# Substitutions in a nanobody against a DUF2442 domain protein

The surface covered by this nanobody was a patch of strands, loops and a short helical stretch on a DUF2442 domain-containing protein from the Terrabacteria group. It offered a mixture of nonpolar side chains, charged groups and exposed backbone.

Target sequence: MYIIDGIAYAGEQKPALRVSGVRPLDDFRLWVRFSTGETKIFDCKPLFKLPIFAPLRTPETFHSVYIDYGVVTWMGGTIDIAPETLYDGGAPVQEASPA

Starting nanobody sequence: EVQLLESGGGEVQPGGSLRLSCAASGSTGRLVYMSWYRQAPGKQREWVSTISTGGSTYYAESVKGRFTISRDNAKNTLYLQMSSLRAEDTAVYYCARIYESVDDPTDREMYWGQGTLVTVKP

Modelled complex:
Amino acid sequence: MYIIDGIAYAGEQKPALRVSGVRPLDDFRLWVRFSTGETKIFDCKPLFKLPIFAPLRTPETFHSVYIDYGVVTWMGGTIDIAPETLYDGGAPVQEASPA
Amino acid sequence: EVQLLESGGGEVQPGGSLRLSCAASGSTGRLVYMSWYRQAPGKQREWVSTISTGGSTYYAESVKGRFTISRDNAKNTLYLQMSSLRAEDTAVYYCARIYESVDDPTDREMYWGQGTLVTVKP
């Protein structure tokens, strides 16, 4: 049994990774805080070669990012990025204020 | 809690006009963006237009020059004026708002309305 954010989970594995904070930055980058407390900056530009992510090339669409049940999401669920993708591909950042 | 209610949808001839409204009630955090999206049957939801709290307006290329987003702060209402309507504009239109938590501006949430149907007759 393990507990995340006051919710008890059954199982023998560590809790699934979740995003607890997101802020869009210049040049299609995301500042991301994870459920681990870690923060990273993720460059979304490599994803734009994939058709599903192409709408994010519109800055207003990119900046309309939010968190849906711990997942970085756009366009009402049409586009999302798994927390593990952001974590593995992100660069660690000092405890700096988001831009 | 925030609730959004769209209205103004209906049937229209090609080349016609409609004005959509989205009344908001309740509040949470800090409002950042107000937007319109649309979803045609069997297709993915697509972004249509956004207005920032500072008043800047943005449009998808497919609607630029034909649609105008605006708001009335006193009525807490978002509008979409649609003109020169075409068959491909037929969709359920949704309004949306993004709020940031007062205590943590990186904690962003989006709220959606239930949608209003716009049908442009062939």

Residues are numbered sequentially along each chain, not by an antibody scheme. At the start, the binder's third complementarity-determining region (CDR3) lay across the target strands bearing Val22, Arg33 and Tyr66. CDR2 met target Glu60 in the helix, and framework residues covered the target loop around Met75.

All structures and binding outcomes here were predicted by computation, and none was measured experimentally. Each candidate carried one substitution and was compared with the working design, meaning the best sequence up to that point.

1. R108I, in CDR3, gave a predicted loss against the starting design. Binder Arg108 had rested against target Pro24 and Tyr66, hydrogen bonded to the backbone of His63, and paired its own backbone with that of Ile67. The isoleucine variant could not be placed reliably on the target. A short, branched hydrocarbon has neither arginine's reach nor its hydrogen bond donors, which may explain the loss.

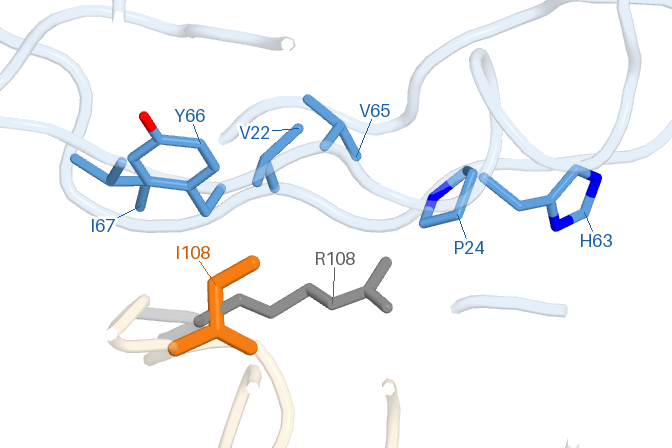
R108I laid onto the earlier pose, with the old side chain gray, the new one orange, and target residues including Pro24, His63 and Tyr66 blue. These views use one predicted model apiece and draw its polar contacts as dashes; the text goes by what most predictions agree on, which may be fewer bonds.

2. E109R, at the next CDR3 position, scored above the starting design and became the working design. Glutamate and arginine alike only grazed target Tyr66 and Ile67, so direct contacts did not explain the gain. Reversing the charge may have altered the loop's electrostatic surroundings or its preferred shape.

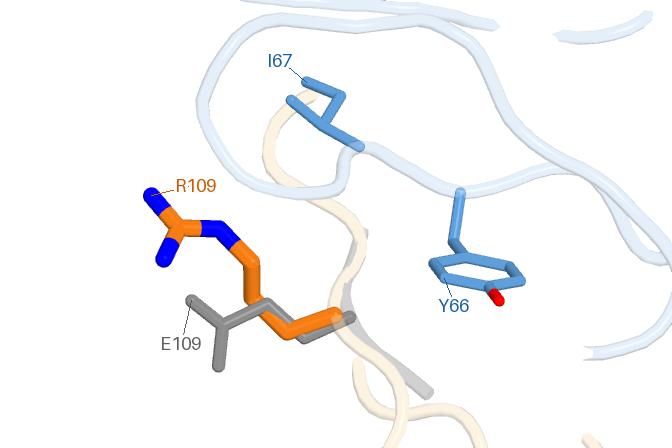
E109R beside target Tyr66 and Ile67.

3. With R108M, predicted affinity was far lower. In the working design, binder Arg108 lay against target Val22, Pro24 and Tyr66 and hydrogen bonded to the backbone of His63 and Val65. Methionine yielded no dependable model of the complex. It mimics arginine's flexible stalk but lacks the guanidinium tip, suggesting that nonpolar contact alone was insufficient here.

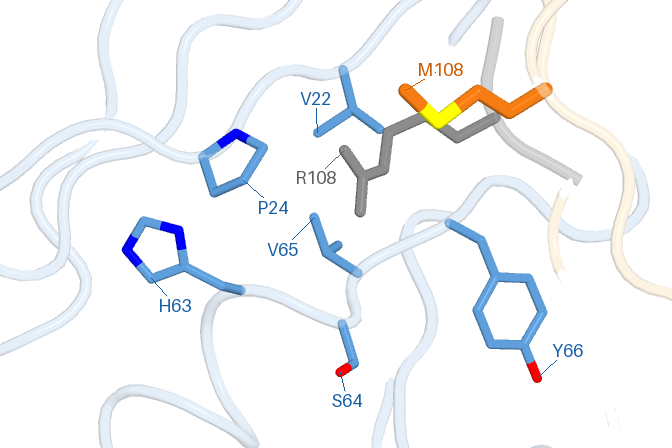
R108M laid onto the earlier pose, near target Pro24, His63, Val65 and Tyr66.

4. M110A, also in CDR3, brought a large predicted loss. Binder Met110 had leaned on the ring of target Tyr66, and once it was cut back to a methyl group, the nanobody's placement became uncertain. Methionine's pliable, sulfur-containing chain fits well against aromatic rings, and alanine was probably too short to supply that contact.

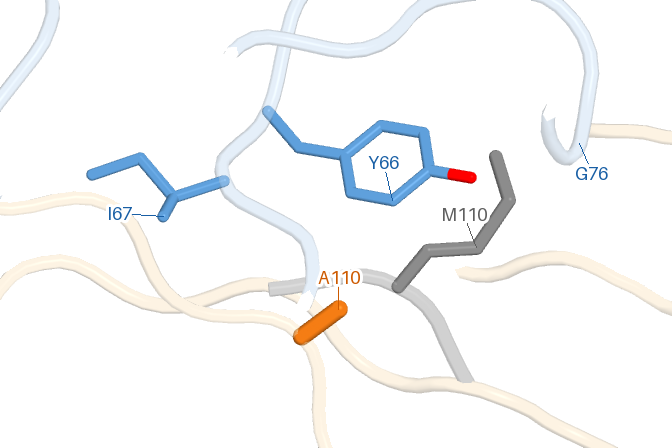
M110A with target Tyr66, Ile67 and Gly76.

5. T106D scored about level with the working design and was not adopted. Binder Thr106, in CDR3, had contacted target Gly21, Val22 and Trp31 and hydrogen bonded to Arg33. Aspartate preserved a backbone hydrogen bond with Val22 but gave up the packing against it, along with the Arg33 bond. A new salt bridge to target Arg23 plausibly offset those losses.

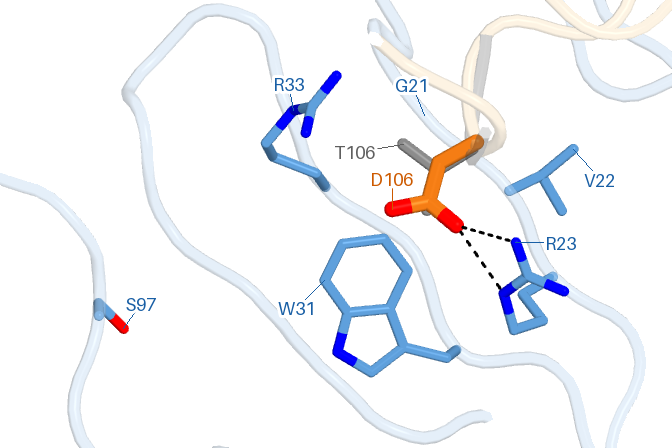
T106D among target Gly21, Val22, Arg23, Trp31 and Arg33.

6. R108Y scored far below the working design. No trustworthy binding arrangement emerged to replace the one in which arginine reached the backbone of target His63 and Val65. Tyrosine can donate a hydrogen bond, but its hydroxyl sits on a rigid ring that probably could not follow arginine's path.

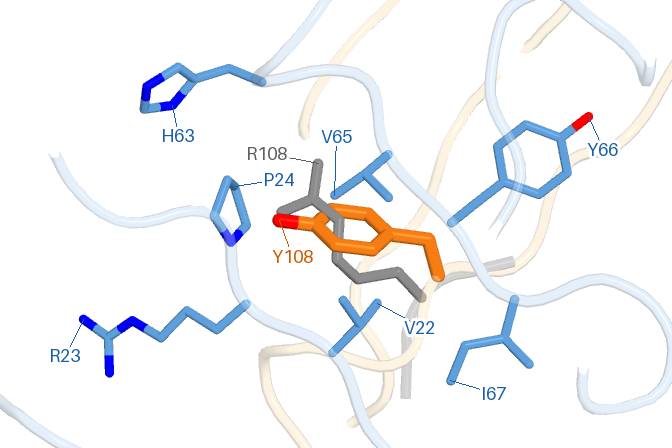
R108Y laid onto the earlier pose, near target Pro24, His63, Val65 and Tyr66.

7. Y33F, in CDR1, left predicted affinity essentially unchanged, and tyrosine stayed. Binder Tyr33 had rested on target Ser64, whereas phenylalanine settled against neighbouring His63. The two side chains differ only by a hydroxyl, so that group appeared to contribute little on balance.

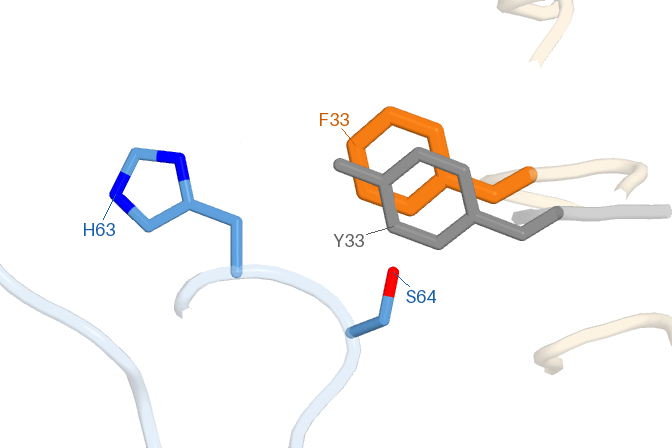
Y33F beside target His63 and Ser64.

8. T106R produced a predicted loss. Like aspartate, arginine retained the contacts with target Gly21 and Trp31 and the backbone bond to Val22, while losing the Val22 packing and the hydrogen bond to Arg33. It gained no salt bridge in return, and a positive charge was probably unwelcome near target Arg23 and Arg33.

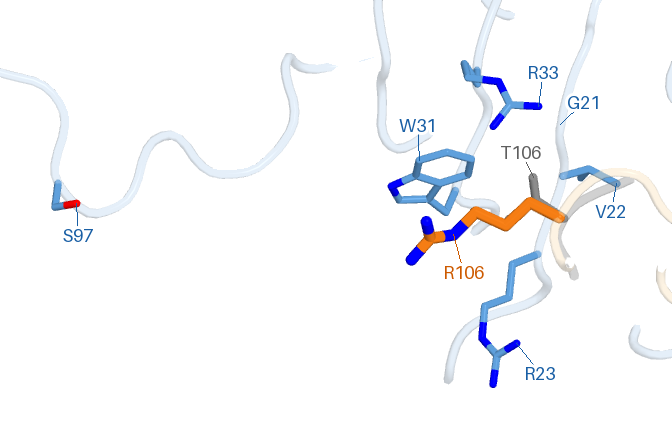
T106R among target Gly21, Val22, Arg23, Trp31 and Arg33.

9. Y33S gave a large predicted gain and was carried forward alongside E109R. Where the tyrosine had pressed on target Ser64, serine only brushed Glu60 and Ser64. No new bond accounted for the improvement. Since phenylalanine had behaved like tyrosine, a reasonable inference is that either ring crowded this part of the target and that a small side chain let the nanobody sit more comfortably.

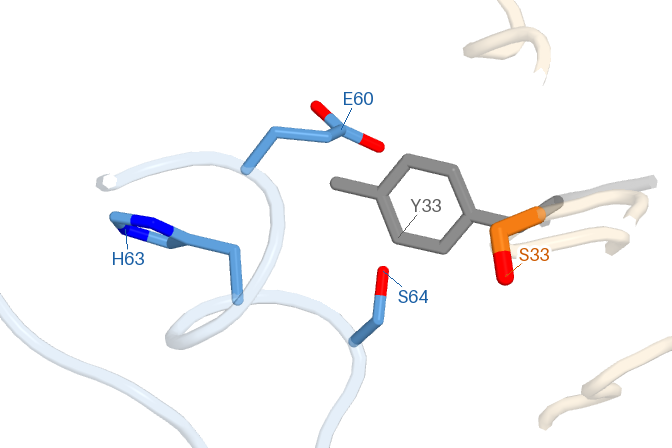
Y33S with target Glu60, His63 and Ser64.

10. D107A, in CDR3, lowered predicted affinity. Binder Asp107 had made only glancing contact with target Ser20 and Ile67, and alanine still skimmed Ser20. So small a change at the interface left the result unexplained, although aspartate may have helped to shape the loop between binder Thr106 and Arg108.

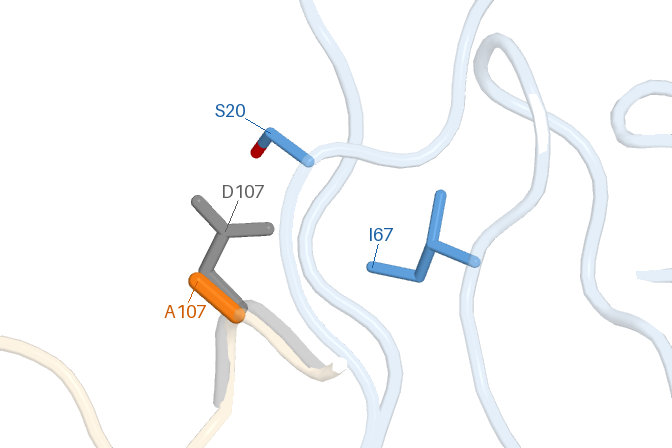
D107A beside target Ser20 and Ile67.

11. Y58V, in CDR2, scored above the working design and was kept. Binder Tyr58 had lain against target Glu60, while the smaller valine met target Thr58. Nearby, binder Ser56 came into contact with target Glu60, and binder Ser33 formed a hydrogen bond to target Ser64. Removing the ring may have let CDR1 and CDR2 settle together, so the benefit need not have come from valine's own contact.

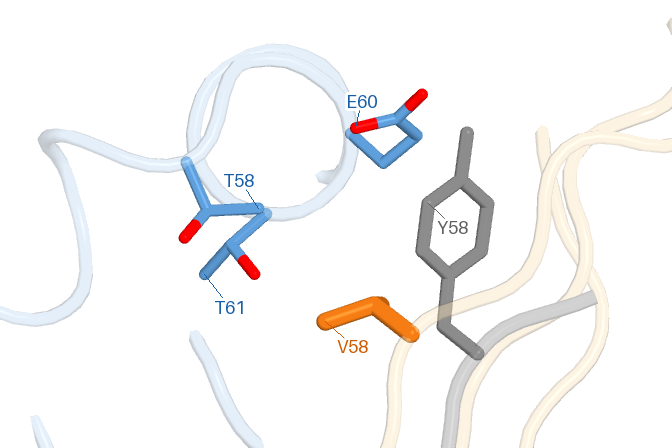
Y58V with target Thr58, Glu60 and Thr61.

12. R108F led to a large predicted loss. Binder Arg108 now lay along target Pro24, Val65 and Tyr66, still hydrogen bonded to the backbone of His63 and Val65. With phenylalanine, the complex could not be modelled with confidence. Its ring offers ample nonpolar surface but no donor for backbone carbonyls, which was probably part of the problem.

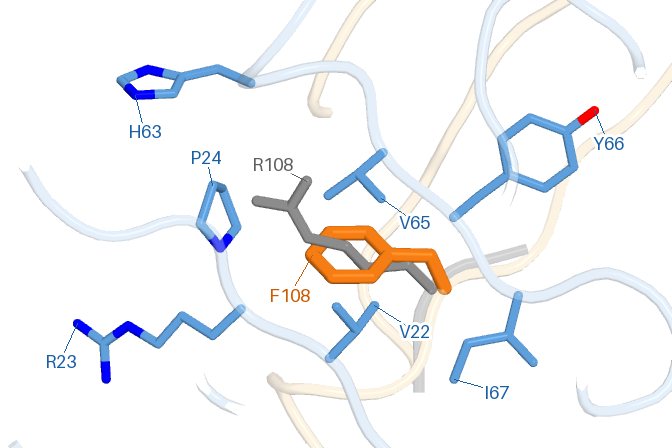
R108F laid onto the earlier pose, near target Pro24, His63, Val65 and Tyr66.

13. For I98L, at the start of CDR3, predicted affinity was lower. Both isomers contacted target Ser64 and Tyr66, and the variant even gained a salt bridge between binder Glu100 and target Arg23. The contacts therefore did not explain the loss. Isoleucine branches closer to the backbone than leucine does and may simply have fitted the space better.

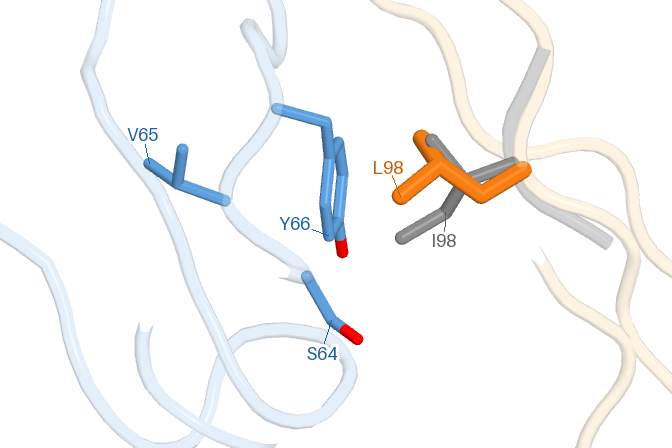
I98L beside target Ser64, Val65 and Tyr66.

14. S33H scored below the working design. Histidine exchanged serine's hydrogen bond to target Ser64 for packing against His63 and Ser64, and binder Arg108 picked up a contact with target Val22. The added contact evidently did not compensate. As with tyrosine and phenylalanine, a ring seemed less suited to binder position 33 than a small polar group.

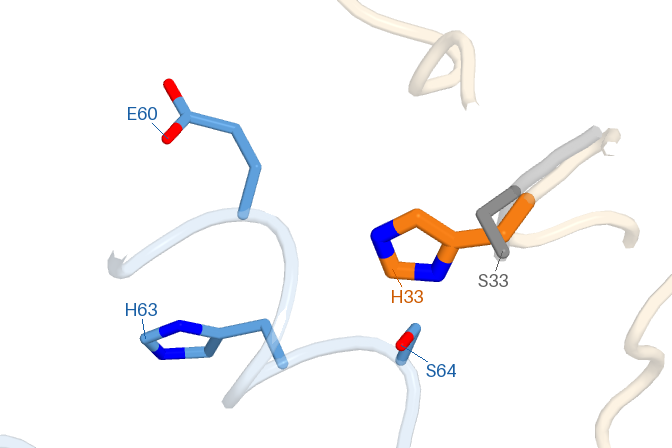
S33H with target Glu60, His63 and Ser64.

15. I98T caused a large drop in predicted affinity. Binder Ile98 had sat firmly against target Ser64 and Tyr66, whereas threonine scarcely reached those residues or Val65. Threonine retains the branch near the backbone but is shorter and more polar, so branching alone appeared inadequate without the nonpolar bulk.

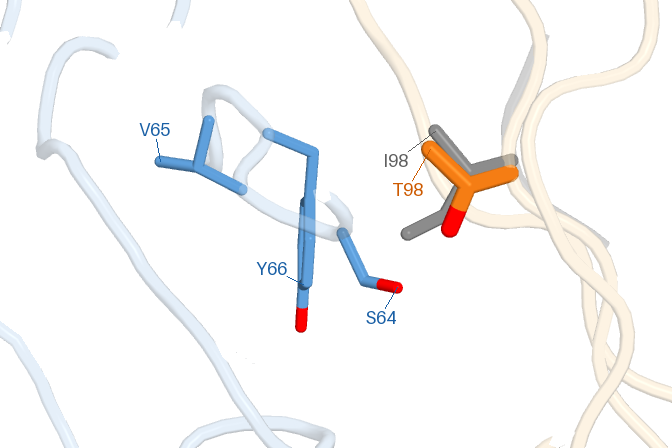
I98T beside target Ser64, Val65 and Tyr66.

16. R108H fell far below the working design in predicted affinity, and its position on the target was left unresolved. Histidine has nitrogen donors, but it is shorter than arginine and mostly uncharged at neutral pH. It probably could not both lie along target Tyr66 and reach the backbone of His63 and Val65, as arginine had.

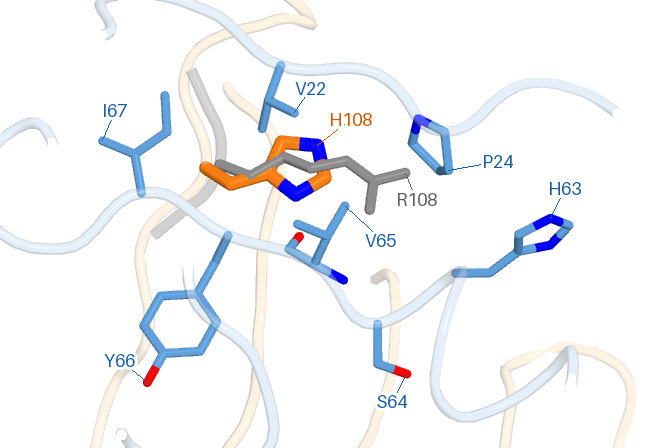
R108H laid onto the earlier pose, near target Pro24, His63, Val65 and Tyr66.

17. I98S resulted in a large predicted loss. Isoleucine had supplied a nonpolar surface against target Ser64 and Tyr66, and the serine variant gave no reliable bound structure. Serine is smaller still than threonine, which strengthened the inference that this position needed a substantial hydrocarbon side chain.

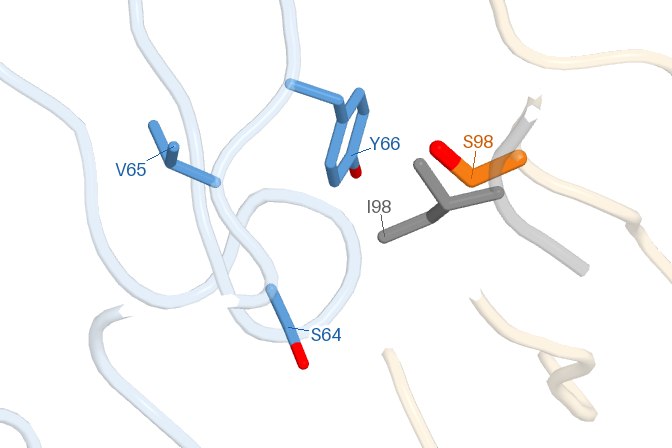
I98S beside target Ser64, Val65 and Tyr66.

18. With R108K, predicted affinity was lower. Lysine kept the contacts with target Val65 and Tyr66 and the backbone pairing with Ile67, and it touched Val22 in place of Pro24. The hydrogen bonds to the backbone of His63 and Val65 disappeared. Because the positive charge was preserved, the loss pointed to arginine's broad, flat tip, which can bridge neighbouring carbonyls.

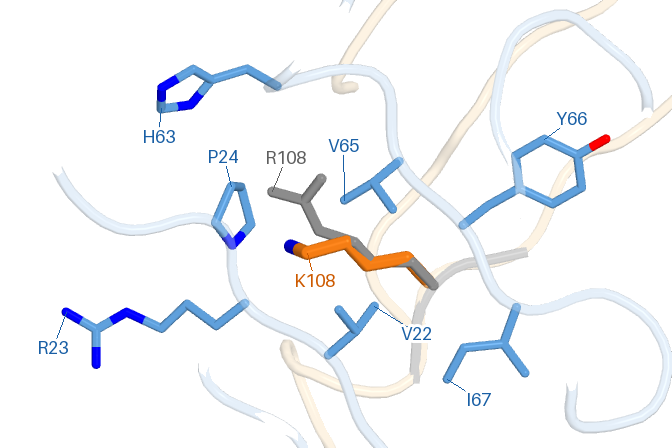
R108K among target Val22, Pro24, His63, Val65, Tyr66 and Ile67.

19. R108S scored far below the working design. Serine still touched target Tyr66 and kept hydrogen bonds to the backbone of Val65 and Ile67, but it lost the His63 bond and the packing against Pro24 and Val65. A new contact between binder Met110 and target Gly76 did not make up the difference. Arginine's length thus seemed to matter as well as its hydrogen bonding.

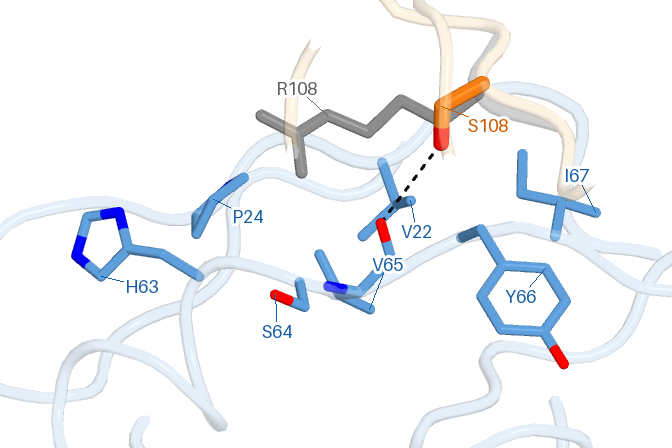
R108S among target Pro24, His63, Val65, Tyr66 and Ile67.

The best design overall was candidate 11, carrying Y33S/Y58V/E109R. Its predicted affinity was far higher than that of the starting nanobody, and its interface was modelled with confidence.

Final nanobody sequence: EVQLLESGGGEVQPGGSLRLSCAASGSTGRLVSMSWYRQAPGKQREWVSTISTGGSTVYAESVKGRFTISRDNAKNTLYLQMSSLRAEDTAVYYCARIYESVDDPTDRRMYWGQGTLVTVKP

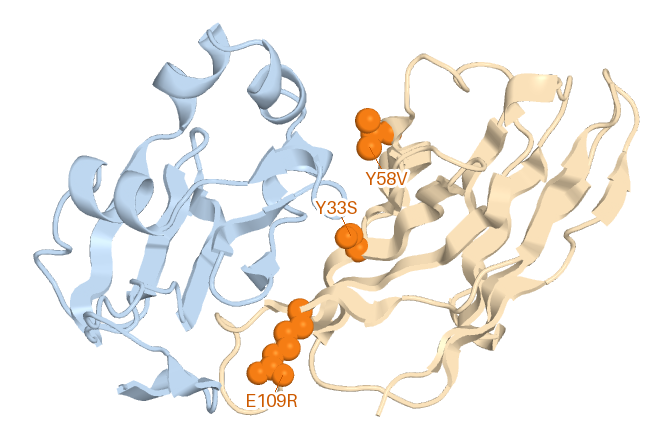
The whole final complex, with the target pale blue, the binder pale orange and the side chains that differ from the start shown as orange spheres.

Against this target, the predictions favored an interface carried by CDR3. Binder position 108 needed arginine, whose stalk and tip could engage both the surface around target Tyr66 and the backbone of His63 and Val65. Every replacement tried there scored lower, even lysine. Target Tyr66 also appeared to call for sizeable nonpolar partners, with isoleucine preferred at binder position 98 and methionine at 110. Small side chains at either position brought large predicted losses.

Binder position 106 paired its backbone with target Val22 and accepted threonine or aspartate, while arginine was disfavored beside the target's own arginines. Aspartate at binder position 107 and arginine at 109 were preferred for reasons the contacts did not reveal. The salt bridge from binder Asp104 to target Arg33 and the framework contacts of Tyr37, Trp47 and Trp112 around target Met75 and Gly76 completed this side of the interface, though their importance was not tested.

Facing the target from Thr58 to Ser64, the predictions favored smaller side chains, with serine at binder position 33 and valine at 58. Bulky rings were best avoided at both, probably because they kept CDR1 and CDR2 from settling against the surface.